Student: The target is a cupin type-2 domain-containing protein: MQIDPRTPTTKNPPEQFTGDVWLDPIASPRDEGQRMIVAKVRFAPGARTAWHSHALGQTLHITQGVAWVQPRGQEKVEATAGQTLYCPPGEEHWHGATPDSFMEHIAMLDAADDPATTTTWLEHVNDEDYRAVLRPPG

The starting nanobody is: QLQLVESGGGLVQAGGSMRLSCAASGTISQYALGWHRQAPGKQRELVAKIFGGGTTIDDSVKGRFTISRDNTKNTVYLQMNSLKVEDTAVYYCAALPILYSITYYWGQGTQVTVSS

Predicted complex (target, then binder):
């Protein structure tokens, strides 16, 4: 057993995000057979991912604030701190903060056999789509 | 931004051995790491890749080349044995951010020349 050294926070690349987003790694594969990737990701107000999908799916656990999330072809929905979201393998979506506050989540996913195929990044989310009407809660 | 610097290339006789090193400017544990090569007039091709505890070795060098890494030194290695003239190329270190996999970070390359 070991306590990992703290790693510096990194800023996510603008090719994959709109606005300011920061990442803190939590876990990555260390030994043969491991696939788990876990990171803490923090979004400034108005910041969001591009559309993307994960070959083996992605779980998001919201730890602070309010997330906006939209699966492709569906209406935008809201998730709040304490909620967990599951995006199945291959489902295109985006997620981010609201215009008014920071949002933070834990991202959890499995690496694909070819790590380059773990995540497929698509187009950015323009302001019109970002501000589209929310689906009413249930 | 992660910077990669290769070293260890040079001239070697066929049948010989050589070890390439790639020093990274920061923590490499969250990257898929690899070596690619480009022979004159050819496209850059994957030689070996390491991610987590698993490795992928191109069939043309399987049994002769081994990739490894030392996360505490932020360094990835390519051990090349039983070198052939066909292995002559510029060898590039590459790093791919696992979570954000649009762009590889590349080193400047190191020349390996295998003489007969």
């Amino acid at each position: 057993m070991q306590i990992d050294p703290r790693t510096p926070t990194t800023k996510n690349p603008p090719e994959q995000f709109t606005g300011d987003v920061w990442l803190d790694p939590i876990a990555s594969p260390r030994d043969e057979g491991q696939r788990m990737i876990v990171a803490k990701v923090r979004f400034a107000p108005g910041a969001r991912t591009a559309w993307h999908s994960h070959a083996l799916g992605q779980t998001l656990h919201i730890t602070q604030g309010v997330a906006w999330v939209q699966p492709r072809g569906q209406e935008k929905v809201e998730a709040t701190a304490g909620q967990t979201l599951y995006c199945p393998p291959g489902e295109e979506h985006w997620h981010g903060a609201t215009p008014d506050s920071f949002m933070e989540h834990i991202a959890m996913l499995d690496a694909a056999d070819d790590p380059a195929t773990t995540t497929t990044w698509l187009e950015h989310v323009n302001d019109e789509d970002y501000r589209a009407v929310l689906r009413p809660p249930g | 931004q992660l910077q990669l610097v290769e070293s260890g290339g040079g001239l070697v006789q066929a049948g010989g051995s050589m070890r390439l090193s790639c020093a990274a400017s920061g923590t490499i544990s969250q990257y898929a790491l690899g070596w690619h090569r480009q022979a004159p007039g050819k496209q850059r091709e994957l030689v070996a890749k390491i991610f987590g505890g698993g490795t992928t070795i191109d069939d043309s060098v399987k049994g002769r080349f081994t990739i490894s890494r030392d996360n505490t030194k932020n360094t990835v290695y390519l051990q090349m044995n039983s070198l052939k003239v066909e292995d002559t190329a510029v060898y590039y270190c590459a790093a791919l951010p696992i979570l954000y996999s649009i762009t590889y970070y590349w080193g400047q390359g190191t020349q390996v020349t295998v003489s007969s």

All structures and outcomes here are computed predictions, not measurements.

Numbering sequentially along each chain, what happens if the binder's phenylalanine 51 goes to leucine and glycine 53 to tyrosine?

Tutor: This mutant is expected to be a weaker binder, so the starting design remains our template. In the template, Phe51 in CDR2 rests against target Pro29, Ala111 and Pro115, while Gly53 grazes target Asp31 and Glu32. The mutant cannot be placed reliably, and either change could be responsible.

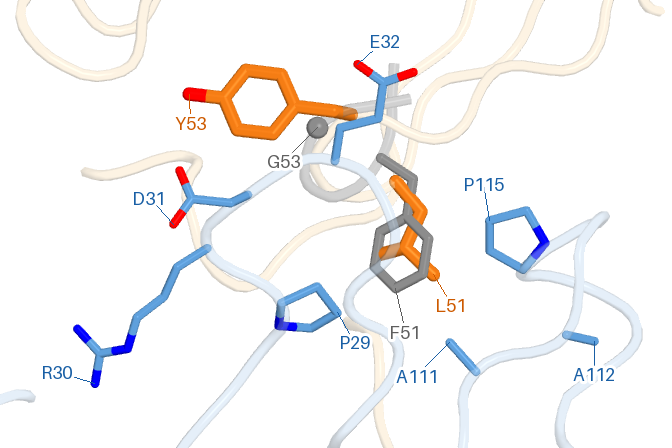
Phenylalanine 51 to leucine and glycine 53 to tyrosine, with old side chains gray, new ones orange, and target residues, including Pro29, Glu32 and Pro115, blue. Throughout, dashed lines are the polar contacts of just the one model drawn; some don't hold up in repeat predictions, and the text doesn't count them.

Student: What about isoleucine 98 to serine?

Tutor: A weaker binder is expected. Ile98, in CDR3, lies against target Ile37. Serine's placement is uncertain, but a small polar side chain probably cannot replace that hydrophobic contact.

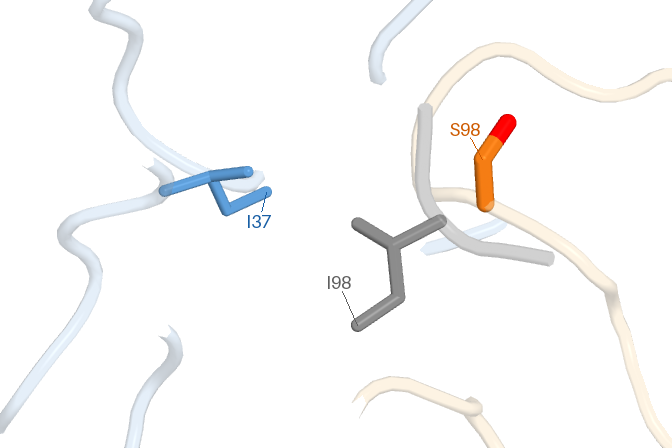
Isoleucine 98 to serine, overlaid on the template's pose beside target Ile37.

Student: And phenylalanine 51 to methionine with glycine 53 to histidine?

Tutor: That is also predicted to bind more weakly, with no dependable pose. Flexible methionine may match the target's prolines less well than a flat ring, or the loop may prefer glycine at 53.

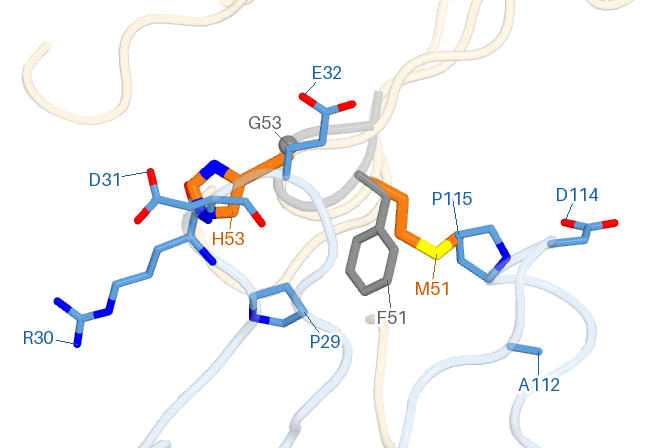
Phenylalanine 51 to methionine and glycine 53 to histidine, overlaid on the template's pose near target Pro29, Glu32 and Pro115.

Student: How does glycine 52 to threonine fare?

Tutor: It is expected to be a weaker binder. Gly52 only brushes target Pro29, and threonine's contacts are unresolved. Branching so close to the backbone might suit this loop poorly.

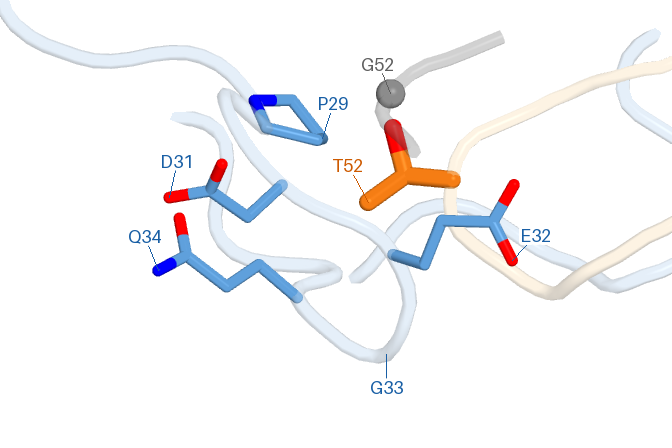
Glycine 52 to threonine, near target Pro29, Asp31, Glu32 and Gln34.

Student: Suppose serine 29 goes to isoleucine and glycine 52 to alanine.

Tutor: Then we expect a stronger binder, and both changes enter the template. In CDR1, Ser29's backbone hydrogen bond to target Ser28 gives way to light contacts between Ile29 and target Ser28, Pro29 and Arg30. Ala52 still brushes target Pro29 and now reaches Asp31, Glu32 and Gln34, while binder Leu99 gains contact with target Ile37. Small gains in fit may add up, but neither change can be credited alone.

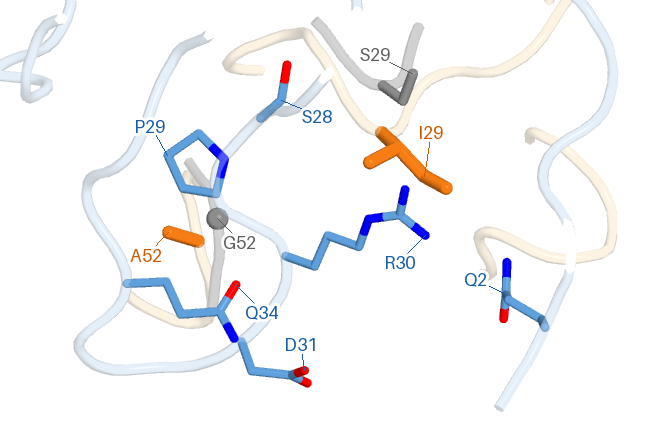
Serine 29 to isoleucine and glycine 52 to alanine, with target Ser28, Pro29, Arg30 and Asp31.

Student: What of phenylalanine 51 to glycine with leucine 96 to tryptophan?

Tutor: This is expected to be a far weaker binder. In the template, both residues touch target Pro115, and Leu96 also meets target Ala116. No reliable pose emerges, but removing one ring while adding a bulky one nearby could spoil this nonpolar patch from both sides.

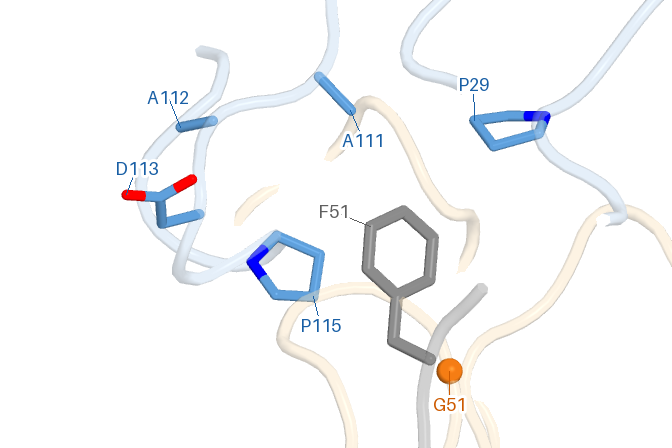
Phenylalanine 51 to glycine, overlaid on the template's pose near target Pro29, Ala111 and Pro115.

Student: And glutamine 30 to leucine with phenylalanine 51 to lysine?

Tutor: The prediction is a weaker binder. The template's Gln30 lies against target Pro25, and the mutant's contacts are uncertain. Charged lysine seems a poor substitute on Phe51's nonpolar patch, though Leu30 may contribute too.

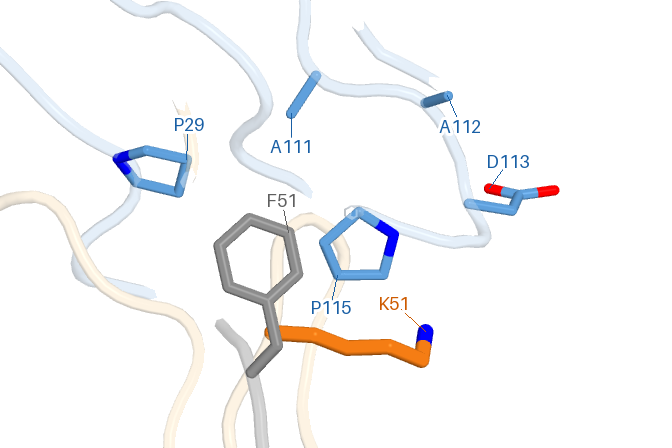
Phenylalanine 51 to lysine, near target Pro29, Ala111 and Pro115.

Student: What does glycine 54 to arginine do?

Tutor: It is expected to make a stronger binder, and Arg54 joins the template. Glycine has no lasting contact, whereas arginine lies along target Glu32 and forms a salt bridge with target Asp113. Binder Lys49 loses its bridge to target Asp114, but a long, positive side chain reaching these acidic loops apparently outweighs that.

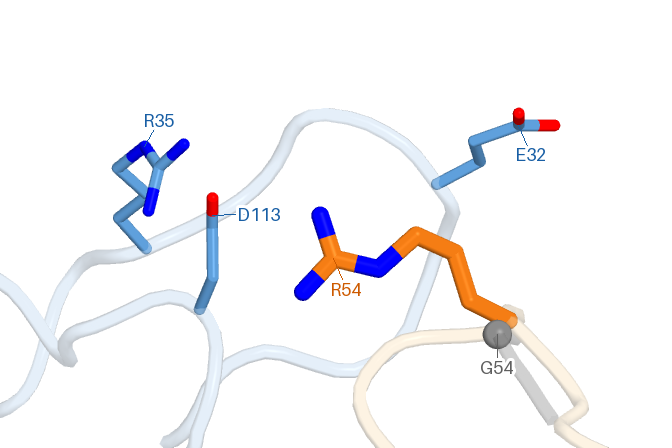
Glycine 54 to arginine, with target Glu32, Arg35 and Asp113.

Student: How about alanine 32 to valine?

Tutor: Weaker binding is predicted. Either side chain touches target Pro115, but with valine, binder Leu96 loses that proline, and binder Ile29 and Ile98 lose target Arg30 and Ser28, respectively. Binder Gln30 gains contact with target Ile37 and hydrogen bonds to the backbone of Ala27 and Val38. The added bulk may nudge the binder into a less favorable fit despite those gains.

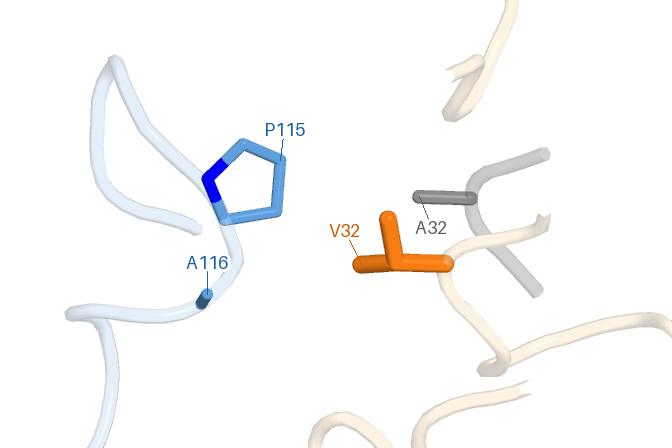
Alanine 32 to valine, beside target Pro115 and Ala116.

Student: What follows from isoleucine 98 to glycine with leucine 99 to asparagine?

Tutor: A much weaker binder is expected. The template's Ile98 covers target Ser28, Pro29 and Ile37, and its Leu99 covers target Leu23 and Ile37. The mutant has no trustworthy pose, plausibly because it gives up two neighboring hydrophobic side chains facing the target's strands.

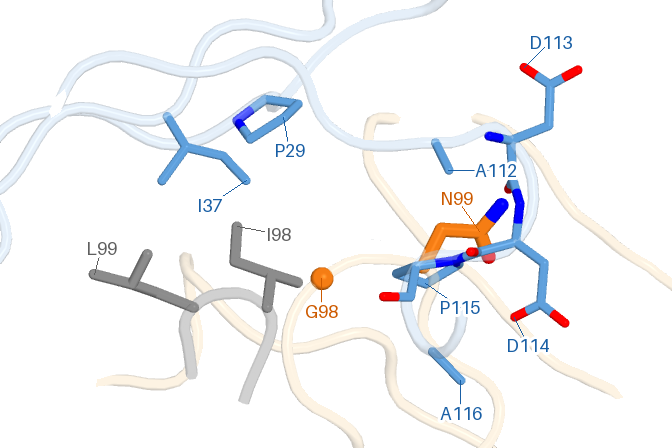
Isoleucine 98 to glycine and leucine 99 to asparagine, overlaid on the template's pose with target Pro29, Ile37 and Pro115.

Student: And phenylalanine 51 to isoleucine with isoleucine 98 to phenylalanine?

Tutor: The swap is expected to give a weaker binder. Ile51 keeps only target Pro115 of Phe51's partners, while Phe98 touches target Pro29, Ile37 and Ala111. Nonpolar contact persists and some contacts appear elsewhere, so the cause is unclear; shape may matter as well as hydrophobicity.

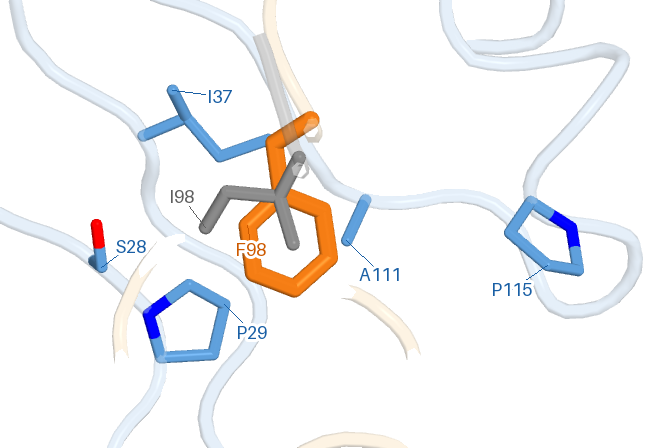
Isoleucine 98 to phenylalanine, among target Ser28, Pro29, Ile37 and Ala111.

Student: What about glutamine 30 to histidine with alanine 52 to glycine?

Tutor: This mutant is expected to be a stronger binder and becomes the template. Gln30 only skims target Thr7, Pro25 and Ser28. His30 settles against those plus Ile26 and Ala27, hydrogen bonding to Thr7 and Ser28. Gly52 keeps alanine's backbone hydrogen bond with target Glu32 but loses its contact with Pro29. A ring that both packs and hydrogen bonds plausibly suits this partly polar stretch, although histidine is not tested alone.

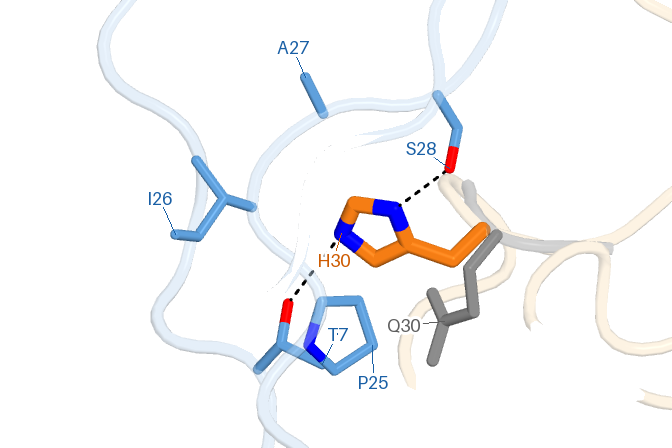
Glutamine 30 to histidine, with target Thr7 and Pro25 through Ser28.

Student: Suppose glycine 53 goes to tyrosine and isoleucine 102 to glutamine.

Tutor: We expect a weaker binder. Gly53's backbone hydrogen bond with target Arg30 disappears, and Tyr53 instead lies along target Asp31 through Gly33, bonding to Gly33's backbone. Gln102 replaces isoleucine's light contacts with a hydrogen bond to the backbone of target Thr119. Glycine's close backbone pairing may be worth more than these additions, but the two changes cannot be separated.

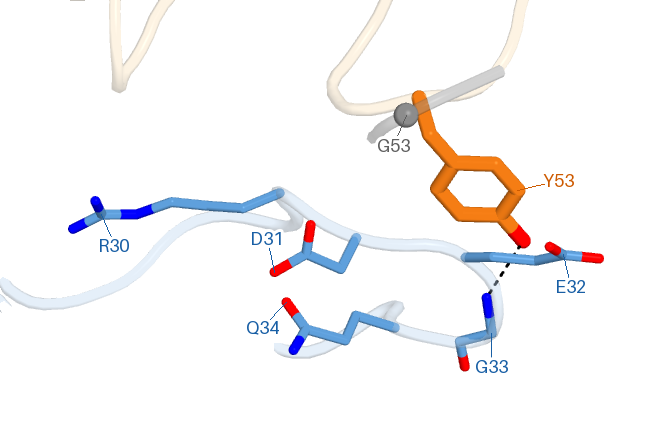
Glycine 53 to tyrosine, beside target Arg30 through Gln34.

Student: And glycine 52 to lysine with tyrosine 100 to threonine?

Tutor: Predicted binding is about the same, so the template stays. Thr100 keeps a backbone hydrogen bond to target Trp121 but loses tyrosine's packing against target Leu23, His54 and Trp121, and its bonds to Gln16 and Gln58. Lys52 retains the bond to target Glu32, touches Pro29 and Asp31, and bonds to Gln34's backbone, though it approaches the target's positive Arg35. Binder Thr27 and Ser101 also gain contacts. Gains and losses may cancel, so neither change is necessarily neutral.

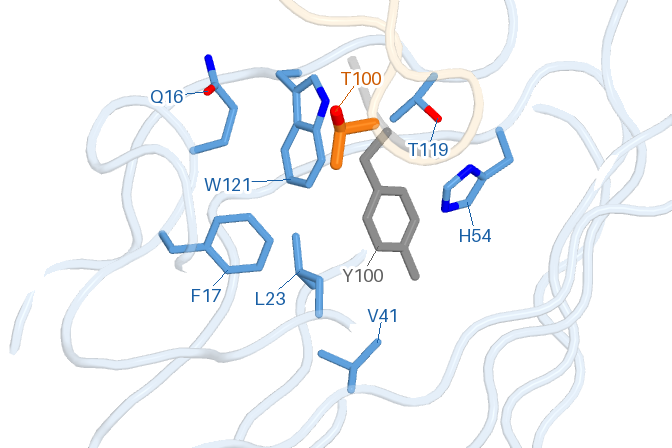
Tyrosine 100 to threonine, with target Gln16, Leu23, His54 and Trp121.

Student: How does arginine 54 to lysine fare with leucine 99 to aspartate?

Tutor: That pair is expected to yield a weaker binder. In this template Arg54 sits near target Arg35, a like charge, whereas Lys54 forms a salt bridge with target Asp113. Asp99 trades leucine's contacts with target Leu23 and Ala39 for Ile37. Placing a charge on that hydrophobic surface seems the likelier cost.

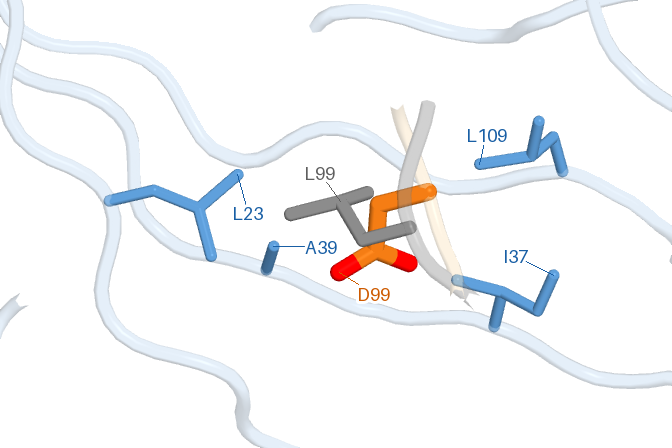
Leucine 99 to aspartate, among target Leu23, Ile37, Ala39 and Leu109.

Student: What about threonine 27 to isoleucine with glycine 52 to alanine?

Tutor: A stronger binder is expected, and the template takes both. Thr27 touches target Thr7, while Ile27 rests on target Pro5. Ala52 regains target Pro29 and keeps the backbone bond with Glu32, and binder Arg54 no longer crowds target Arg35. Nonpolar contact with two prolines and less repulsion could each help.

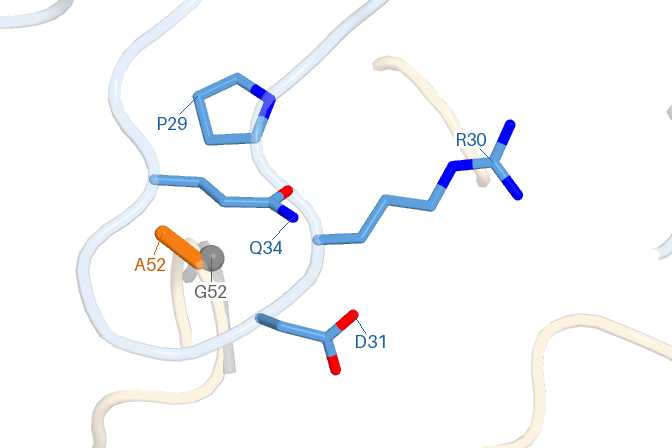
Glycine 52 to alanine, near target Pro29, Arg30, Asp31 and Gln34.

Student: And histidine 30 to threonine with isoleucine 102 to tryptophan?

Tutor: This is expected to be a far weaker binder. Thr30 retains only target Pro25 from histidine's broad footprint. Where Ile102 grazes target Ala116 and Thr119, Trp102 presses against target Glu15, Gln16 and Trp121, and binder Tyr100 loses target His54 and Gln58. Both the lost histidine contacts and a disturbed CDR3 may contribute.

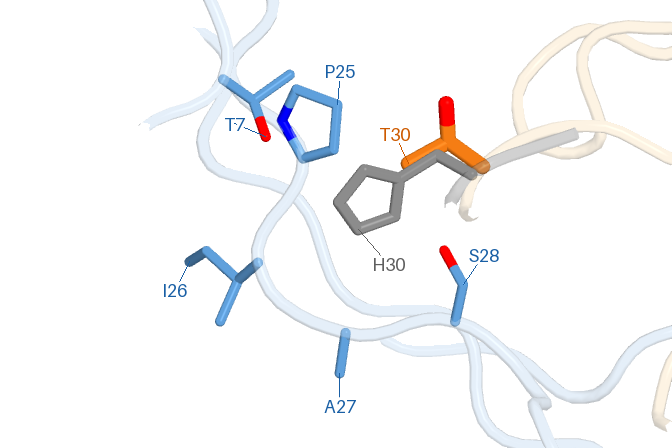
Histidine 30 to threonine, with target Thr7 and Pro25 through Ser28.

Student: Which design comes out best overall?

Tutor: The template carrying Ile27, Ile29, His30, Ala52 and Arg54 is expected to be a far stronger binder than the start, and its interface is confidently modelled. Its sequence is: QLQLVESGGGLVQAGGSMRLSCAASGIIIHYALGWHRQAPGKQRELVAKIFAGRTTIDDSVKGRFTISRDNTKNTVYLQMNSLKVEDTAVYYCAALPILYSITYYWGQGTQVTVSS

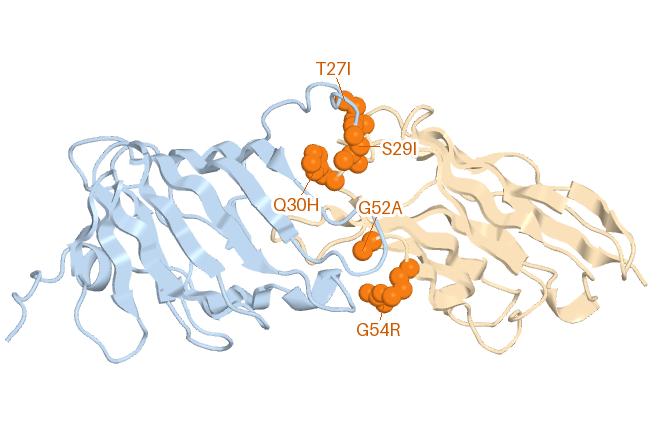
The whole final complex, with the target pale blue, the binder pale orange, and side chains that differ from the start as orange spheres.

Student: So what does this target want from a binder?

Tutor: The predictions favor a well-fitted hydrophobic center: aromatic Phe51 on target Pro29, Ala111 and Pro115, Leu96 on target Pro115 and Ala116, Ile98 on target Pro29 and Ile37, and Leu99 on target Leu23 and Ala39. Tyr100 adds ring packing and hydrogen bonds, though its loss is tolerated alongside Lys52.

Around that center, they favor nonpolar Ile27 and Ile29 near target Pro5, a polar ring at 30 along target Pro25 through Ser28, and positive Arg54 reaching target Asp113. Binder Ala52 and Gly53 pair their backbones with target Glu32 and Arg30.

Single changes argue against serine at binder position 98, valine at 32 and threonine at 52. Paired changes, which are harder to attribute, argue against replacing His30, Phe51 or Gly53, making 99 polar or charged, and putting tryptophan at 96 or 102.